# A helical minibinder against the YjeF N-terminal domain of Nnr

This site asked a binder to cover tryptophans and aliphatic side chains while also accommodating the charged residues between them. It lies on the YjeF N-terminal domain of the bifunctional NAD(P)H-hydrate repair enzyme Nnr from Gloeobacter violaceus.

Target sequence: VQQLEAALFAAGMPVEALMEKAGLRLAAAIAADYPAGGYPRVGVLVGPGHNGGDALVVARELWLVGRSVQVFCPRPPIKPLARAHLDYFQSLGGRVHTGAVPEEPGVDLWVDGLFGFGLERPVAEPYAGLMAQVNASGVPVAAVDLPSGLSSETGEALGGLAVRAARTYCLGLWKRGLWQDAALDWLGVPVRLEIGFSEAQVR

Starting 66-residue binder: NREFYETILRGLEDQLSIVQAILKQAEDDLANGIGDPELNKLIIRLSRDIIAWVKRRMPEVKAKLQ

Predicted complex (target, then binder):
Amino acid sequence: VQQLEAALFAAGMPVEALMEKAGLRLAAAIAADYPAGGYPRVGVLVGPGHNGGDALVVARELWLVGRSVQVFCPRPPIKPLARAHLDYFQSLGGRVHTGAVPEEPGVDLWVDGLFGFGLERPVAEPYAGLMAQVNASGVPVAAVDLPSGLSSETGEALGGLAVRAARTYCLGLWKRGLWQDAALDWLGVPVRLEIGFSEAQVR
Amino acid sequence: NREFYETILRGLEDQLSIVQAILKQAEDDLANGIGDPELNKLIIRLSRDIIAWVKRRMPEVKAKLQ
Repeated sequence: VQQLEAALFAAGMPVEALMEKAGLRLAAAIAADYPAGGYPRVGVLVGPGHNGGDALVVARELWLVGRSVQVFCPRPPIKPLARAHLDYFQSLGGRVHTGAVPEEPGVDLWVDGLFGFGLERPVAEPYAGLMAQVNASGVPVAAVDLPSGLSSETGEALGGLAVRAARTYCLGLWKRGLWQDAALDWLGVPVRLEIGFSEAQVR
Repeated sequence: NREFYETILRGLEDQLSIVQAILKQAEDDLANGIGDPELNKLIIRLSRDIIAWVKRRMPEVKAKLQ
């Protein structure tokens, strides 16, 4: 799936445009499923890669319409595009936390942007502790692309730890791991967000 | 459980529909000389691999629903 998506986008979709498109659709879907009246305070978990970048676009869009948004980013994103989105969110006055999450963080909805496809090893600290805390919080989780810690191929929680999603917003093509028996306890309600494959391919 | 496998079956059917459309477009593009032919050939091969996997998984899921 990842190779097919890469091949399709190599034909003409810049990664910056793709992240913006995916993030906008993701923000709209999350806002519709978790409206401010029931979920006034959003916590966005940001990992080091492009999954974190997608989540930061969500954070930006919710922030710009007046939603209470806090970003939890234990380490600066490694990928330049994700880093740019973090910096821009801060420039808009958005609050970013780099330390430990308080026991009572003031969050009614988690957006899980820690890790997506390509994870091959169990999640290490500082992310593993954060994931465990999120799972223990009783607060619903909207997972970006995949629940963090889940294998995109097998659906197994690597090292026995993944984020337990209420909903998983799969970006583009379905990942094989979502359809494995091992994914049952982590996936929640799966939602697919079209990011332009159908439109591009039916021209 | 049954609800889980119903969700899987719907997801597999959706993936099949999506990737079959991608395959058809790439085959048409290759035949009509549209785009990079080596990229279209790669898309065709990768699409067929995904379709084959989905078609192998579907009977396993359907058996769980009986």

Nothing here was measured: the structures were predicted, and the effect of each mutation was inferred from the computed interface. Every mutant was compared with the parent sequence, meaning the best design up to that point.

## Helix 1 along the target's D181, P190 and R192

The F4->N mutant was predicted to bind slightly more avidly than the parent sequence, and it became the new parent. Near the start of binder helix 1, phenylalanine had rested against target D181 and L184. Asparagine kept only L184, which binder I8 now reached too. A small polar group may have been an easier neighbour for the aspartate.

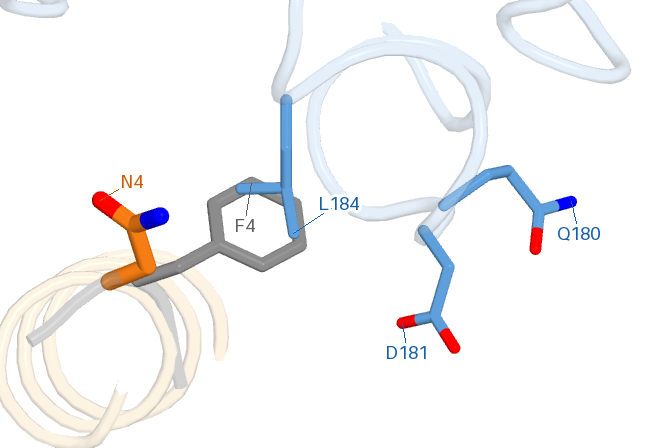
F4->N, with the old side chain in gray, the new one in orange, and target Q180, D181 and L184 in blue. Dashes in these pictures mark polar contacts in a single prediction; the description keeps to bonds found in a majority of the models.

Assessed for binding in the model, D14->E held the target about as strongly as the parent sequence and was not kept. Aspartate had made a hydrogen bond to target W174 and a salt bridge with target R192. Glutamate preserved both despite its extra methylene.

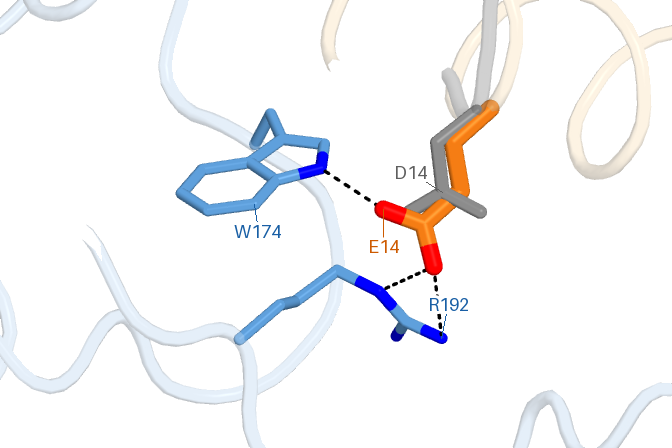
D14->E beside target W174 and R192.

Predicted affinity decreased following Y5->I, so the parent sequence stood. Tyrosine had lain against target D181 and hydrogen-bonded to it, whereas isoleucine found no lasting partner. New contacts elsewhere, including a salt bridge from binder K64 to that aspartate, apparently did not compensate.

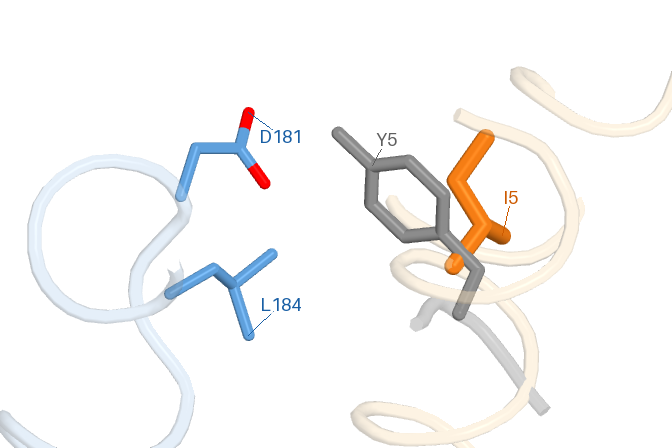
Y5->I with target D181 and L184.

Computationally, the binder carrying D14->I bound far less favorably than the parent sequence. Isoleucine still touched target R192, but the salt bridge and the hydrogen bond to target W174 were gone. Set beside the tolerated glutamate, this suggested that the carboxylate was what mattered.

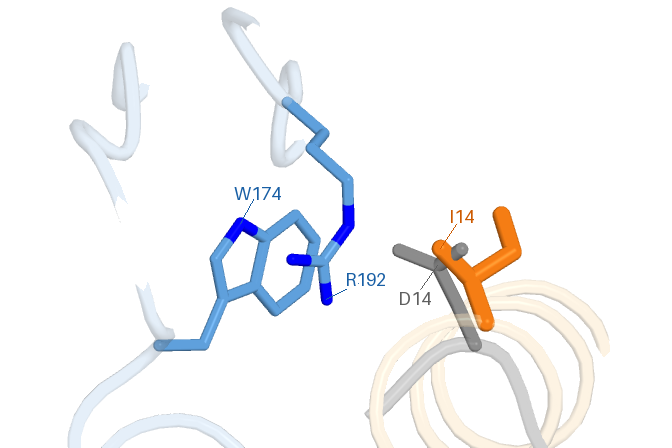
D14->I beside target W174 and R192.

The G11->V mutant roughly kept the parent's predicted affinity and was set aside. Glycine had only grazed target W174 and W179, while valine nestled against both and against target P190. Filling a nonpolar gap often helps, and the contacts did not explain why it brought no gain here.

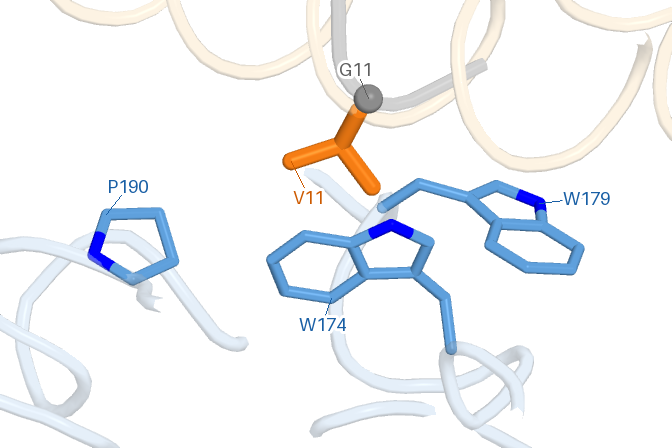
G11->V among target W174, W179 and P190.

The main point about T7->M was that it strengthened the modelled interaction, making F4->N/T7->M the parent sequence. Both threonine and methionine leaned on target P190, so no new partner accounted for the gain. The longer, flexible, nonpolar side chain may simply have covered the proline ring better.

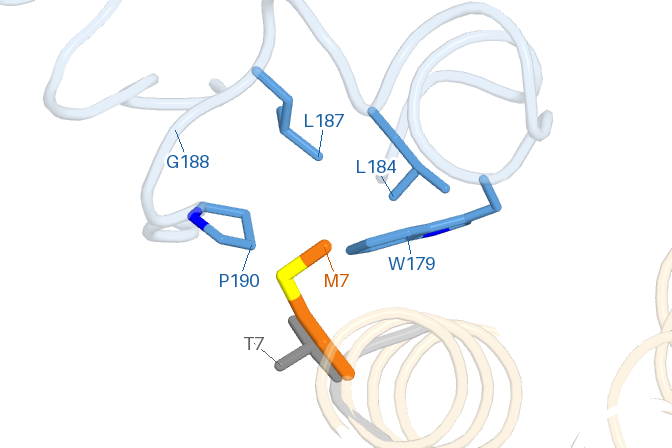
T7->M with target W179, L184, L187, G188 and P190.

Tried again on this new parent, D14->E was expected to bind much as the parent did, and aspartate stayed. Glutamate again retained the bonds to target W174 and R192, consistent with charge mattering more than length.

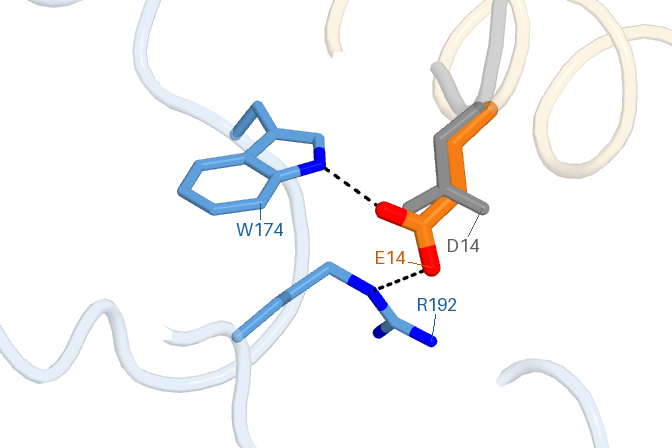
D14->E shown against target W174 and R192.

## Helix 2 and the target's N-terminal helix

In predicted binding, I50->T came out slightly stronger than the parent sequence and was carried forward. Isoleucine, on binder helix 2, had packed against target V1 and L4, while threonine only brushed target L4 and R176. Elsewhere, binder Q15 gained a hydrogen bond to target W179, and binder I18 left target L173. The benefit may therefore have come from a small shift in how the binder sat.

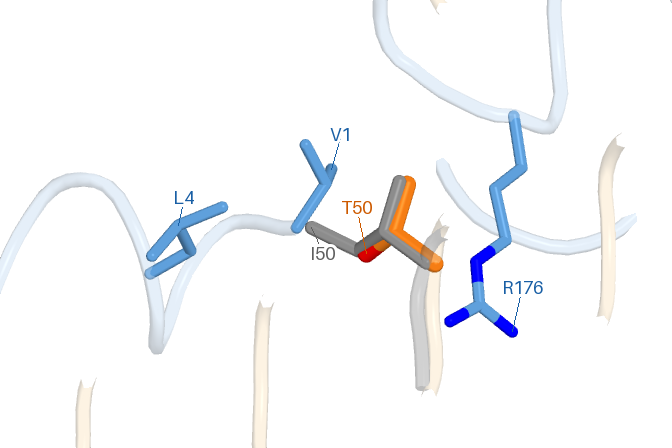
I50->T near target V1, L4 and R176.

With F4->N/T7->M/I50->T now the reference, computed affinity was maintained following L39->Y, which was not adopted. Leucine had covered target A7, A10 and A11. Tyrosine gave up A10 but hydrogen-bonded to the backbone of A7, and several contacts of binder helix 1 were exchanged. These gains and losses seemed to cancel.

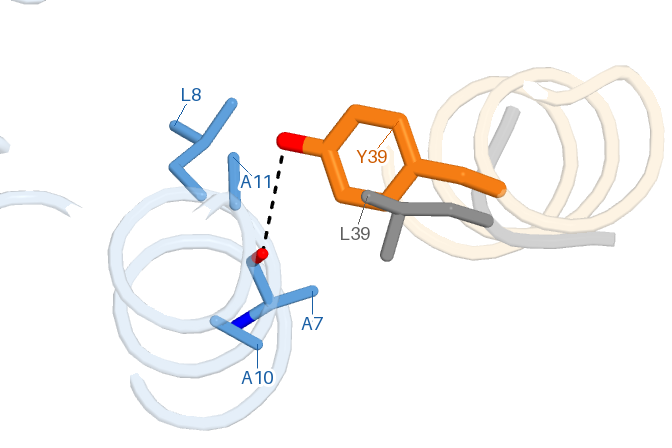
L39->Y over target A7, L8, A10 and A11.

## Helix 1 from the target's Q201 to its tryptophans

Computationally, Q25->L bound unfavorably compared with the parent sequence. Glutamine, late in binder helix 1, had rested on target Q201, and leucine moved to target A200. Binder Q15 also lost its hydrogen bond to target W179, and binder I22 its contact with target L173. A purely nonpolar side chain may have suited this largely polar edge poorly.

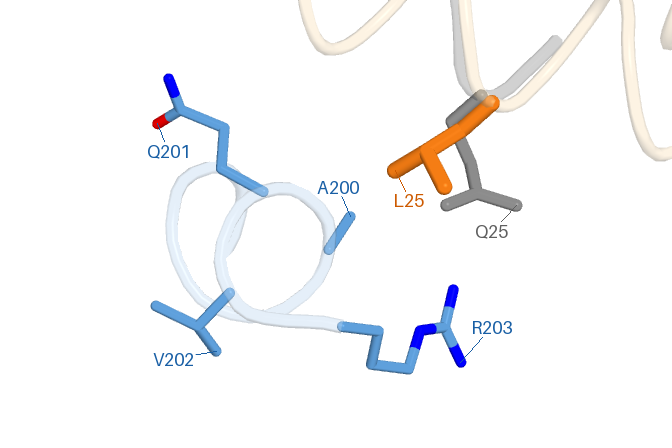
Q25->L alongside target A200, Q201, V202 and R203.

The G11->I mutant lost predicted affinity and was dropped. Like valine earlier, isoleucine reached target W174, W179 and P190, where glycine made little contact. However, binder Q15 now lay against target W179 without its hydrogen bond, and binder I22 left target L173. The extra carbon may have crowded the space, although the two mutations were made on different parents.

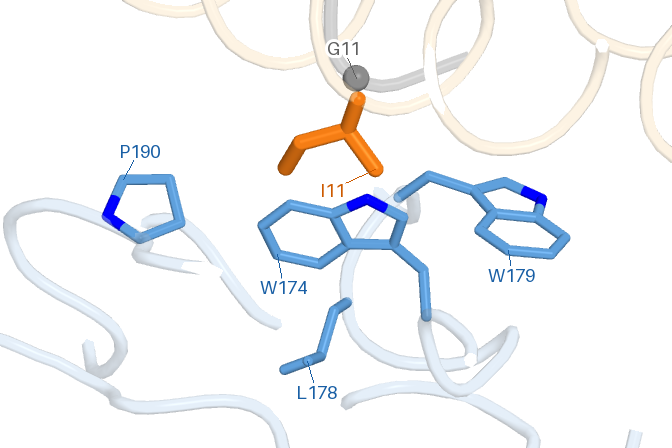
G11->I among target W174, L178, W179 and P190.

Q25->R left the modelled interaction essentially alone, and the parent sequence stood. In place of glutamine's contact with target Q201, arginine hydrogen-bonded to the backbone of target V202 and lay along V202 and R203. Repulsion from the positive charge of target R203 may have offset the new bond.

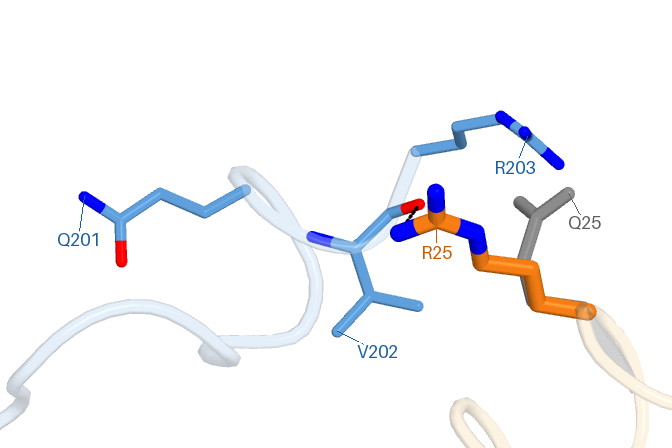
Q25->R alongside target Q201, V202 and R203.

The I8->A mutant was expected to bind about as avidly as the parent sequence and was not kept. Isoleucine had spanned target W179 and L184, and alanine reached only L184. Its neighbours perhaps made up the difference, as binder N4 gained a hydrogen bond to target D185 and binder Y5 settled against target L184.

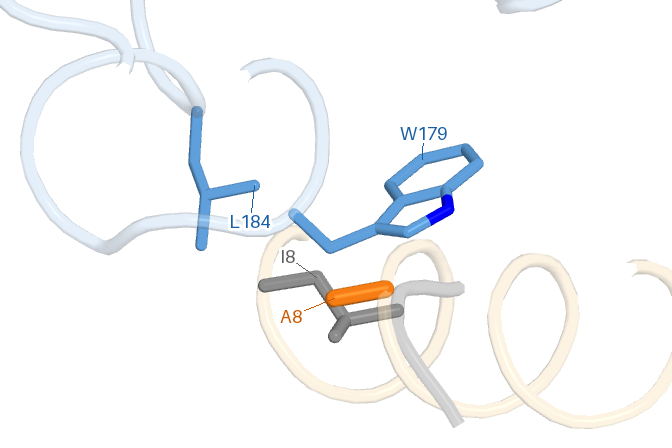
I8->A with target W179 and L184.

## Both helices around the target's W179 and D181

When its binding was computed, W53->E held the target far less strongly than the parent sequence. The tryptophan on binder helix 2 had packed against target R176 and W179, and glutamate scarcely met either. No salt bridge with the arginine appeared, so an opposite charge was apparently no substitute for a broad aromatic face.

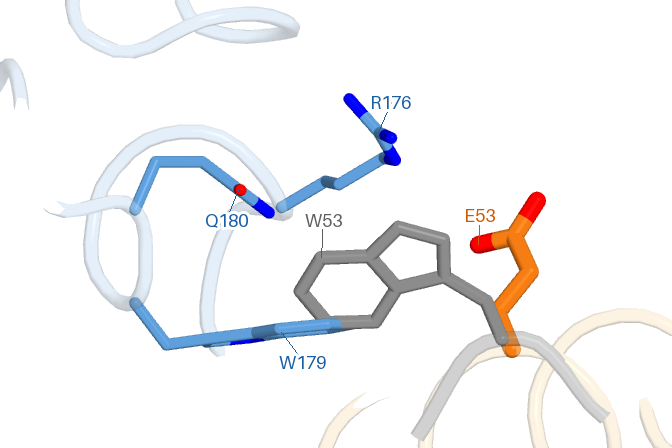
W53->E near target R176, W179 and Q180.

Predicted affinity also decreased following W53->Q, though less severely, and tryptophan stayed. Glutamine lost target W179 and only skimmed target R176. Since a neutral replacement suffered too, losing the ring was the likely shared cause, with glutamate's charge perhaps adding a penalty.

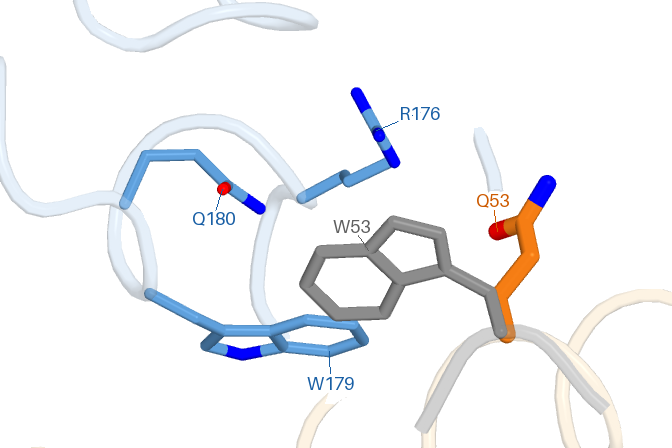
W53->Q near target R176, W179 and Q180.

In the model, the binder carrying I8->V bound comparably to the parent sequence and did not replace it. Valine kept target W179 but released target L184, which binder Y5 picked up. As with alanine, the interface seemed able to absorb a smaller side chain here.

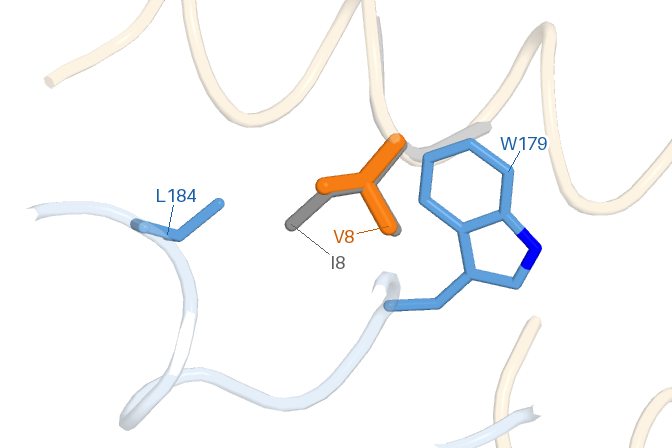
I8->V with target W179 and L184.

The Y5->R mutant lost a great deal of predicted affinity against the parent sequence. Arginine can pair with aspartate, yet it made only glancing contact with target D181 and L184, and tyrosine's hydrogen bond disappeared. Binder N4 and I8 also lost their packing, suggesting that this end of helix 1 had been unseated.

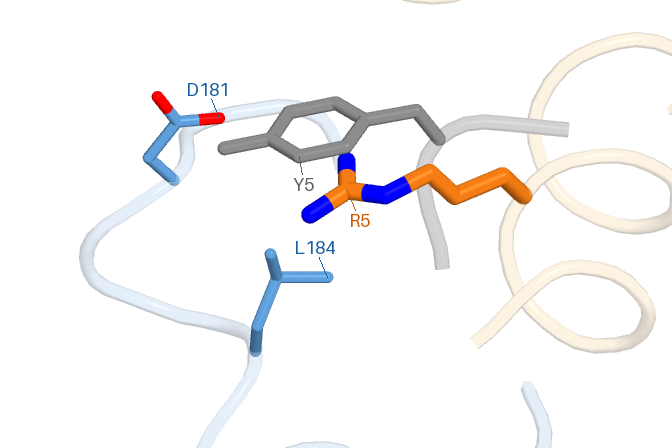
Y5->R with target D181 and L184.

## The interface as a whole

The best design was F4->N/T7->M/I50->T. It was predicted to bind far better than the starting binder, and its interface was modelled with confidence.

Final sequence: NRENYEMILRGLEDQLSIVQAILKQAEDDLANGIGDPELNKLIIRLSRDTIAWVKRRMPEVKAKLQ

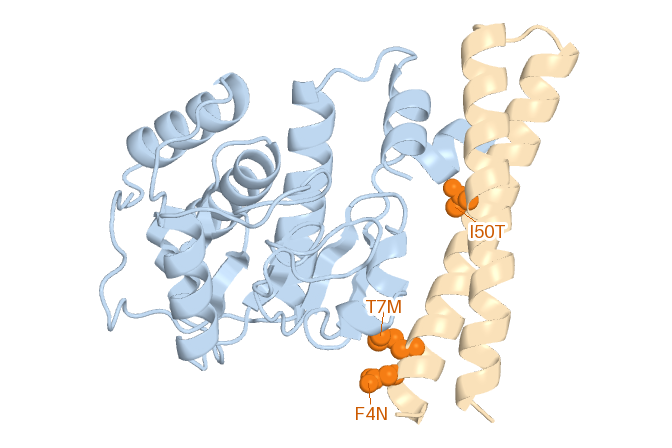
The final complex, with the target in pale blue, the binder in pale orange and the side chains from F4->N/T7->M/I50->T as orange spheres.

The predictions favored three binder anchors: tyrosine at position 5 against target D181, a carboxylate of either length at 14 between target W174 and R192, and tryptophan at 53 across target R176 and W179. Binder Q15 and R57 added polar bonds, and binder L12, I22, I43 and L46 added nonpolar packing, though none of these was mutated.

Around the anchors, the predictions preferred methionine at binder position 7 over target P190 and, slightly, the small polar asparagine at 4 and threonine at 50. Position 8 tolerated smaller aliphatic residues, 11 took glycine or valine, 25 took glutamine or arginine, and 39 took leucine or tyrosine. They disfavored isoleucine at 11, leucine at 25, removing the acid at 14, and replacing either aromatic anchor, above all with a charged residue, even one that looked complementary to the target nearby.